The starting design is a helical minibinder modelled against a DUF2187 domain-containing protein from Lysinibacillus. Nothing here comes from an assay: structures and effects on binding are all computed.

Target: MLGNLPPMKFNLGEKVRFTFNGHELVGIVKIADFGGSFEHDYHSYDIFAEDGCFYKHIPEEACRTAE

Starting design: SKERKEALEAVREMKKILKKQAKAEASDAENERFLNLMRKLIEYYKLVKGKPRLRKALREVFDPGGGTYKQEMKALKELERVLKEEQ

The binder's second helix lies along target residues I31, D33, F34 and F38. Binder Q21 and E72 make polar contacts with target K56, while a binder loop pairs with the K56 backbone through G67 and rests T68 against target F20 and Y55. Each variant is made from, and compared with, the best design so far, called the incumbent.

Q21V with I42H is computed to be unfavorable. In the incumbent, Q21 in helix 1 lies against target F54 and hydrogen-bonds to K56, while I42 in helix 2 touches target F38. Valine cannot make that hydrogen bond, but the variant has no reliable pose and neither mutation can be singled out.

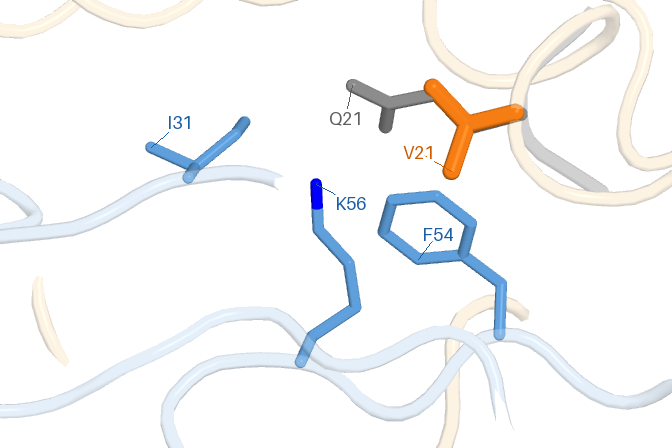
Q21V laid onto the incumbent's pose, with the old side chain gray, the new one orange, and target I31, F54 and K56 blue. The close-ups each come from a single predicted structure, whose polar contacts are dashed; the text follows the consensus of the predictions, so the two can differ.

With T68W, computed binding goes down. The loop threonine sits against target F20 and Y55, where tryptophan may be too bulky, though the model cannot place this variant with confidence.

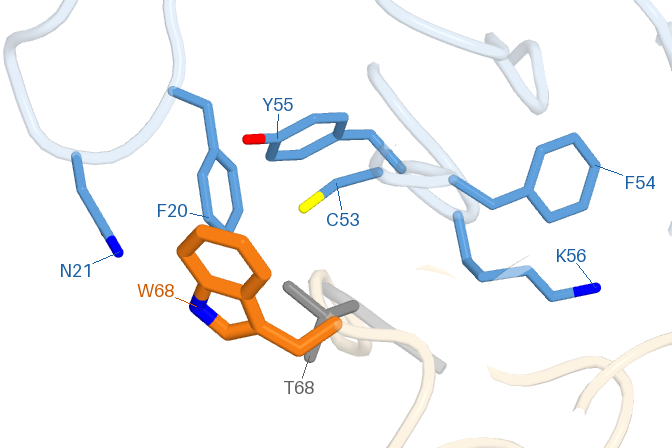
T68W near target F20, F54 and Y55.

F62Q with G66T leaves computed binding about level. Both loop positions originally only graze the target. Now Q62 meets target F38, and T66 touches target F20 and I58 and hydrogen-bonds to the H57 backbone. Added contacts need not bring a predicted gain, and the incumbent stays.

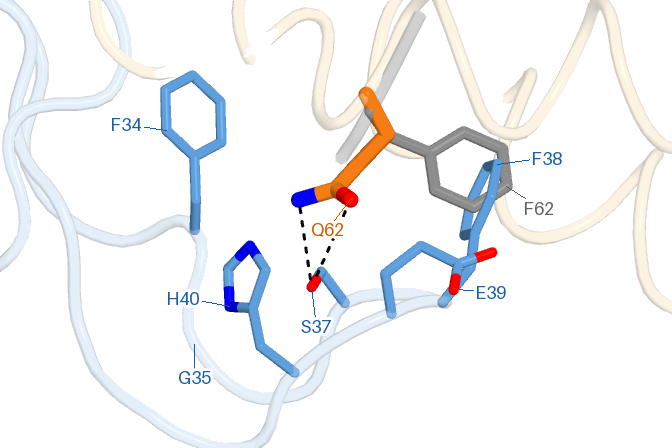
F62Q near target F38 and H40.

I42K with F62Y is computed to be favorable, and both are carried forward. K42 still touches target F38 and adds hydrogen bonds to the backbone of target F34 and G36. Y62 settles among target F34, G36, S37, F38 and H57 and hydrogen-bonds to S44, which phenylalanine's side chain cannot do. Both bring polar groups to this target loop, but this comparison cannot divide the credit.

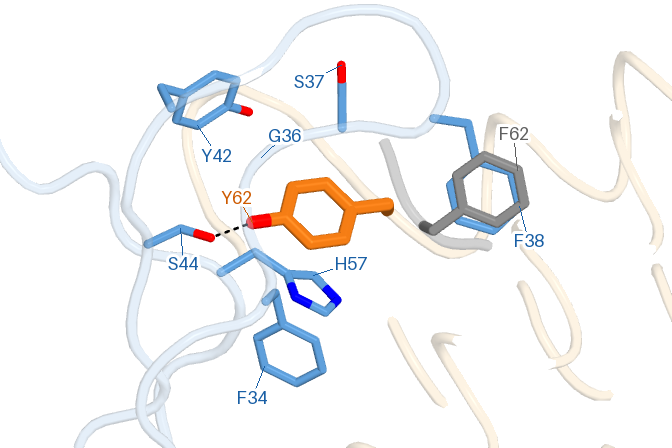
F62Y among target G36, F38, S44 and H57.

Pairing Q21L with M38F sends computed binding down. Leucine lacks the amide that bonds to target K56, and a rigid ring replaces the flexible helix 2 methionine lying against target F34 and F38. Without a trustworthy pose, the cause remains open.

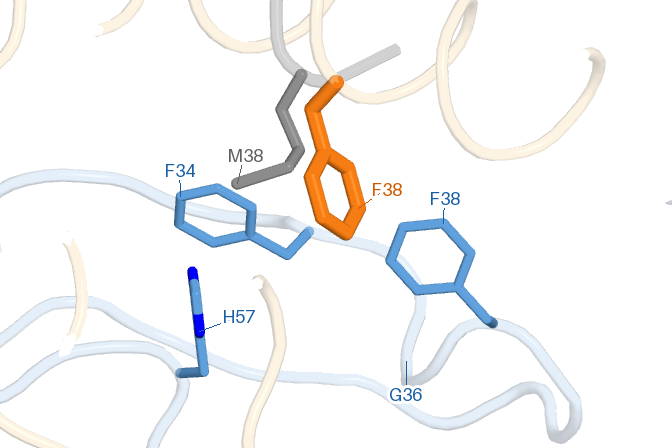
Binder M38F near target F34, F38 and H57.

Q21L alone is computed to be strongly unfavorable. Again no dependable pose emerges, but this time a single mutation is responsible. Leucine is close to glutamine in size, so the missing hydrogen bond to target K56 is a likely cause.

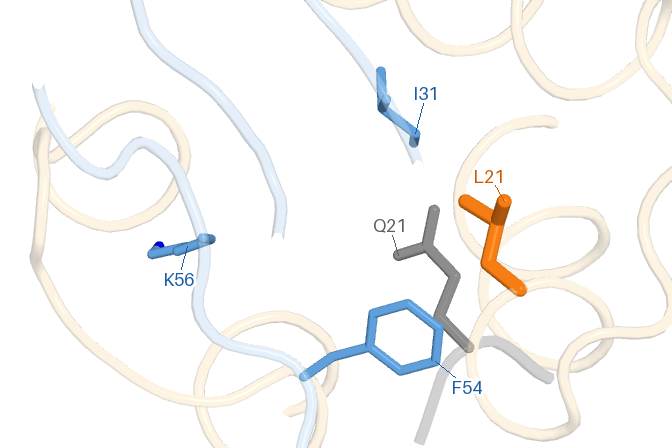
Q21L beside target I31, F54 and K56.

Computed binding goes up with D63P and Y69A, which both join the incumbent. Loop position 63 only brushes the target, at H57 before and Y42 after. Position 69 in helix 4 keeps its backbone hydrogen bond to target F54, which needs no large side chain. Proline may stiffen the loop, but the contacts do not explain the gain.

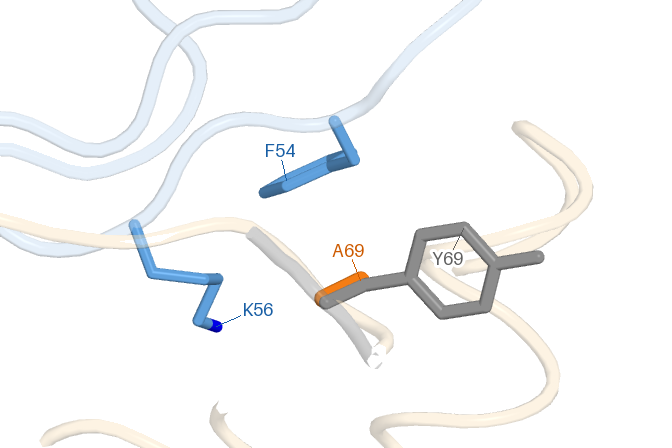
Y69A near target F54 and K56.

Y45L with E72D is computed to be unfavorable. In helix 2, leucine keeps tyrosine's contact with target F38 but loses the packing and hydrogen bond with E39. In helix 4, the shorter aspartate still touches target K56 but gives up the salt bridge to it and the hydrogen bond to H57. Either loss could account for the drop.

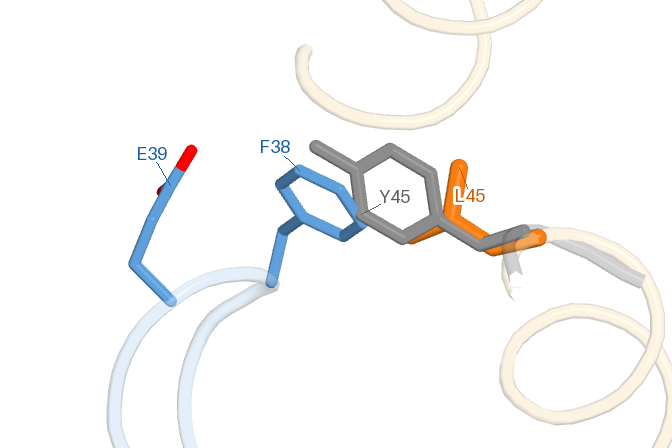
Y45L beside target F38 and E39.

Y62Q with G65F makes little difference to computed binding, and neither is kept. Glutamine retains contact with target F38, H57 and the G36 backbone but loses tyrosine's hydrogen bonds to target D33, S44 and the G35 backbone. Loop position 65 hardly reaches the target even as phenylalanine. The contacts leave unclear why the losses cost so little.

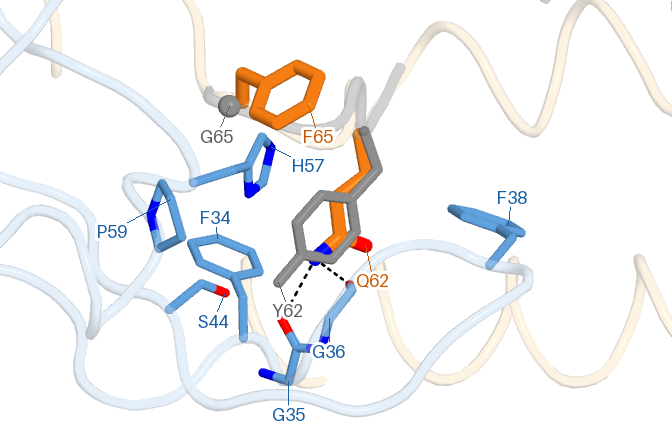
Y62Q and G65F near target F38, S44, H57 and P59.

N36D with Y45K is computed to be roughly neutral, so the incumbent stands. Position 36 in helix 2 makes no lasting target contact in either form. K45 gives up target E39 but stays against F38 and hydrogen-bonds to its backbone, perhaps trading one polar anchor for another.

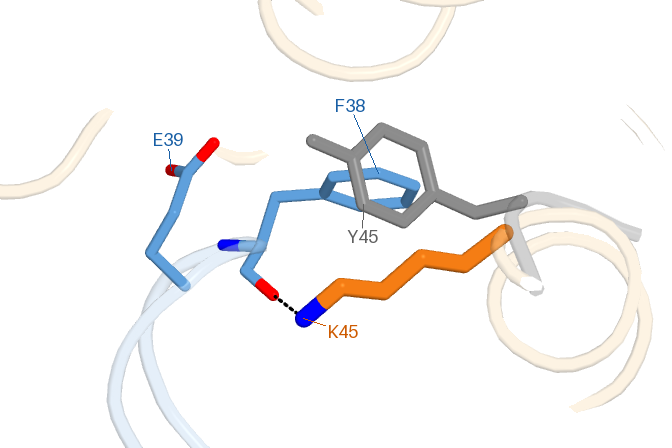
Y45K beside target F38 and E39.

For R39Y with G67W, computed binding goes down. Position 39 in helix 2 exchanges packing against target F34 for hydrogen bonds to D33 and the F34 backbone, and binder L35 also loses target F34. W67 keeps the backbone pairing with target K56 and now leans on that residue too. Lost packing or strain from replacing a loop glycine could be responsible.

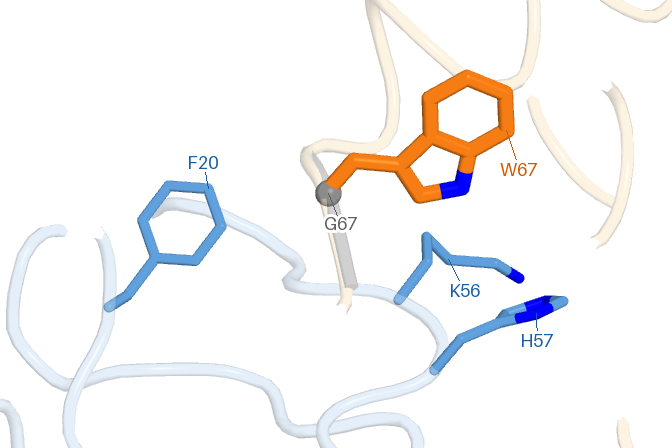
G67W near target F20, K56 and H57.

K42I, a return to the starting residue, is computed to be favorable and is kept. Isoleucine replaces lysine's hydrogen bond to the target G36 backbone with packing against G36, and still touches F38. Binder R39 gains a salt bridge to target D33, while binder R59 loses one to target E39. A nonpolar side chain seems to suit this spot, suggesting that F62Y drove the earlier paired gain.

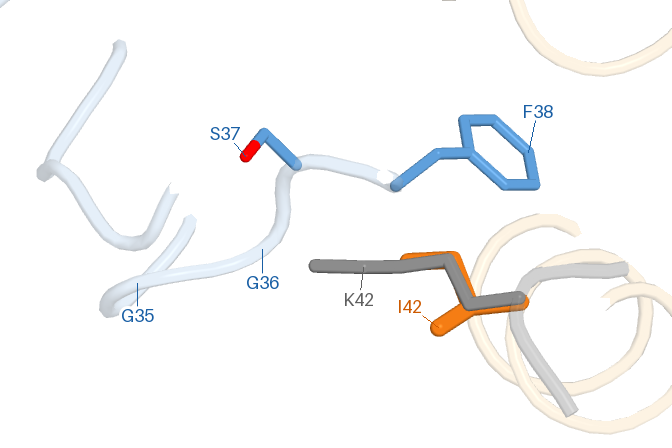
K42I beside target G36, S37 and F38.

L35M with E72I lowers computed binding. Methionine in helix 2 touches target I31 and D33 just as leucine does. I72 stays against target K56 but can form neither the salt bridge nor the hydrogen bond to H57. Those bonds also vanish with E72D, making position 72 the likelier cause, though neither variant isolates it.

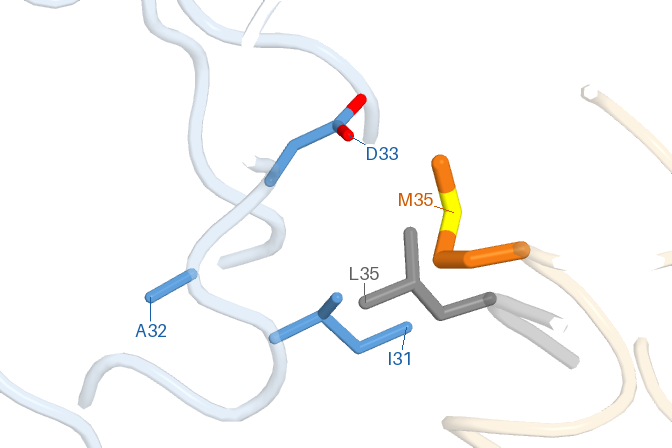
L35M near target I31, A32 and D33.

Q21L, made on the present incumbent, sends computed binding sharply down. Here a pose is available: leucine still lies against target F54, but the hydrogen bond to K56 is gone, and binder F34 and L35 both lose target I31. The glutamine may therefore also help seat helix 2.

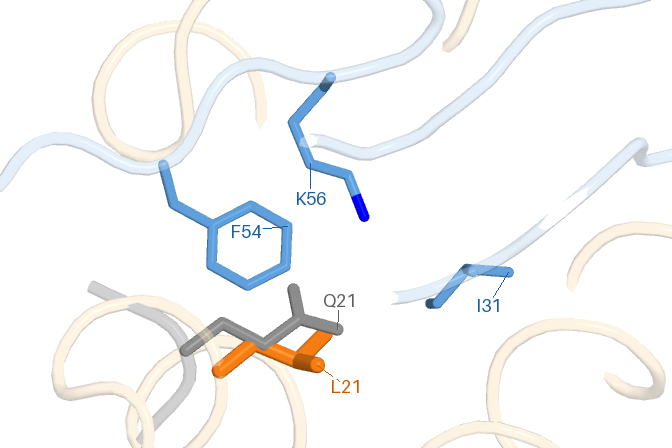
Q21L with target I31, F54 and K56.

Computed binding holds about steady with Y62K and G66M, and the incumbent is unchanged. Lysine keeps the hydrogen bond to target S44, forms a salt bridge with D33 and bonds to the G36 backbone, while still lying along F38 and H57. M66 rests on target H57, which glycine only skims. Lysine looks like a workable substitute for tyrosine.

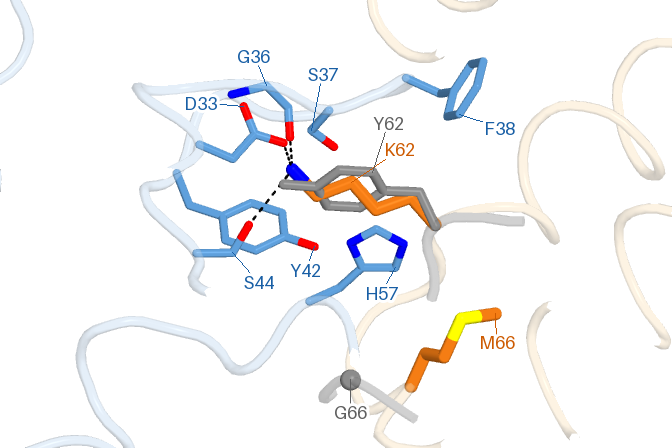
Y62K and G66M near target D33, F38, S44 and H57.

Y45R with G66M is computed to be strongly unfavorable. Arginine makes no stable contact where tyrosine holds target F38 and E39, and M66 scarcely meets the target. Binder L41 and L58 also lose target F38, and binder I42 loses target G36. Since G66M is tolerated alongside Y62K, suspicion falls on Y45R.

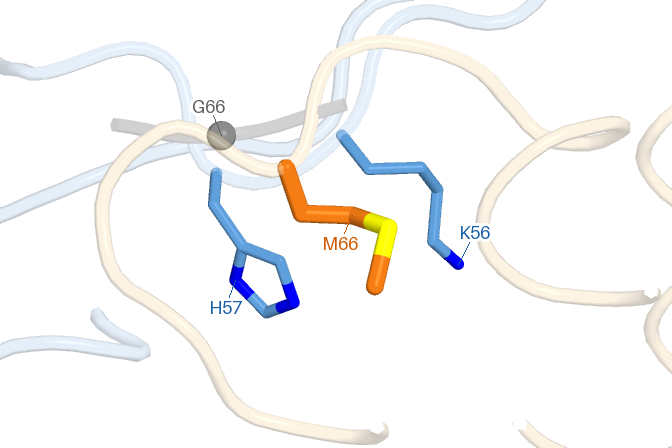
G66M near target K56 and H57, with the incumbent laid onto the variant's pose.

With F34Y and Y62K, computed binding goes up, and both are kept. Binder Y34 in helix 2 stays on target I31 but no longer touches K56. K62 again pairs its charge with target D33 and hydrogen-bonds to S44 and the G36 backbone, oxygen-rich surroundings that suit an amine. Y62K is neutral alongside G66M, so the gain may come from F34Y or from the combination.

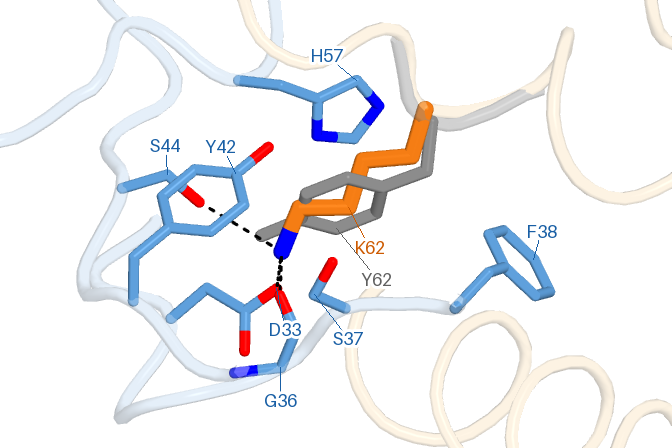
Y62K among target D33, G36, F38, S44 and H57.

This variant is the best overall, with predicted binding far above the start and a confidently modelled interface. It differs from the starting design by F34Y, F62K, D63P and Y69A.

Final design: SKERKEALEAVREMKKILKKQAKAEASDAENERYLNLMRKLIEYYKLVKGKPRLRKALREVKPPGGGTAKQEMKALKELERVLKEEQ

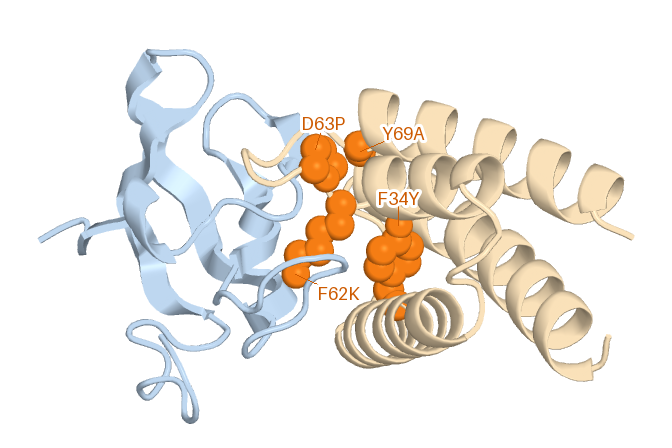
The final complex, with the target pale blue, the binder pale orange and side chains that differ from the start as orange spheres.

The predictions favor a binder that holds two patches of this target. Around target F54 to H57, they favor polar side chains with enough reach: most clearly glutamine at binder position 21, and probably glutamate at 72, both engaging target K56. Backbone hydrogen bonds from binder 67 and 69 complete this patch, where the small residues G67, T68 and A69 serve well.

Around target D33 to E39, the predictions favor nonpolar packing on F38 from binder M38, L41, I42 and L58, with isoleucine preferred to lysine at 42. Binder position 45 appears to need both packing and a hydrogen bond, as tyrosine or lysine provides. At 62, the favored designs use lysine or tyrosine to reach target D33 and S44.

Above all, the predictions argue against leucine at binder position 21. On the weaker evidence of paired mutations, they also discourage aspartate or isoleucine at 72, leucine or arginine at 45, and tryptophan at 67, while tryptophan at 68 is computed to be unfavorable on its own.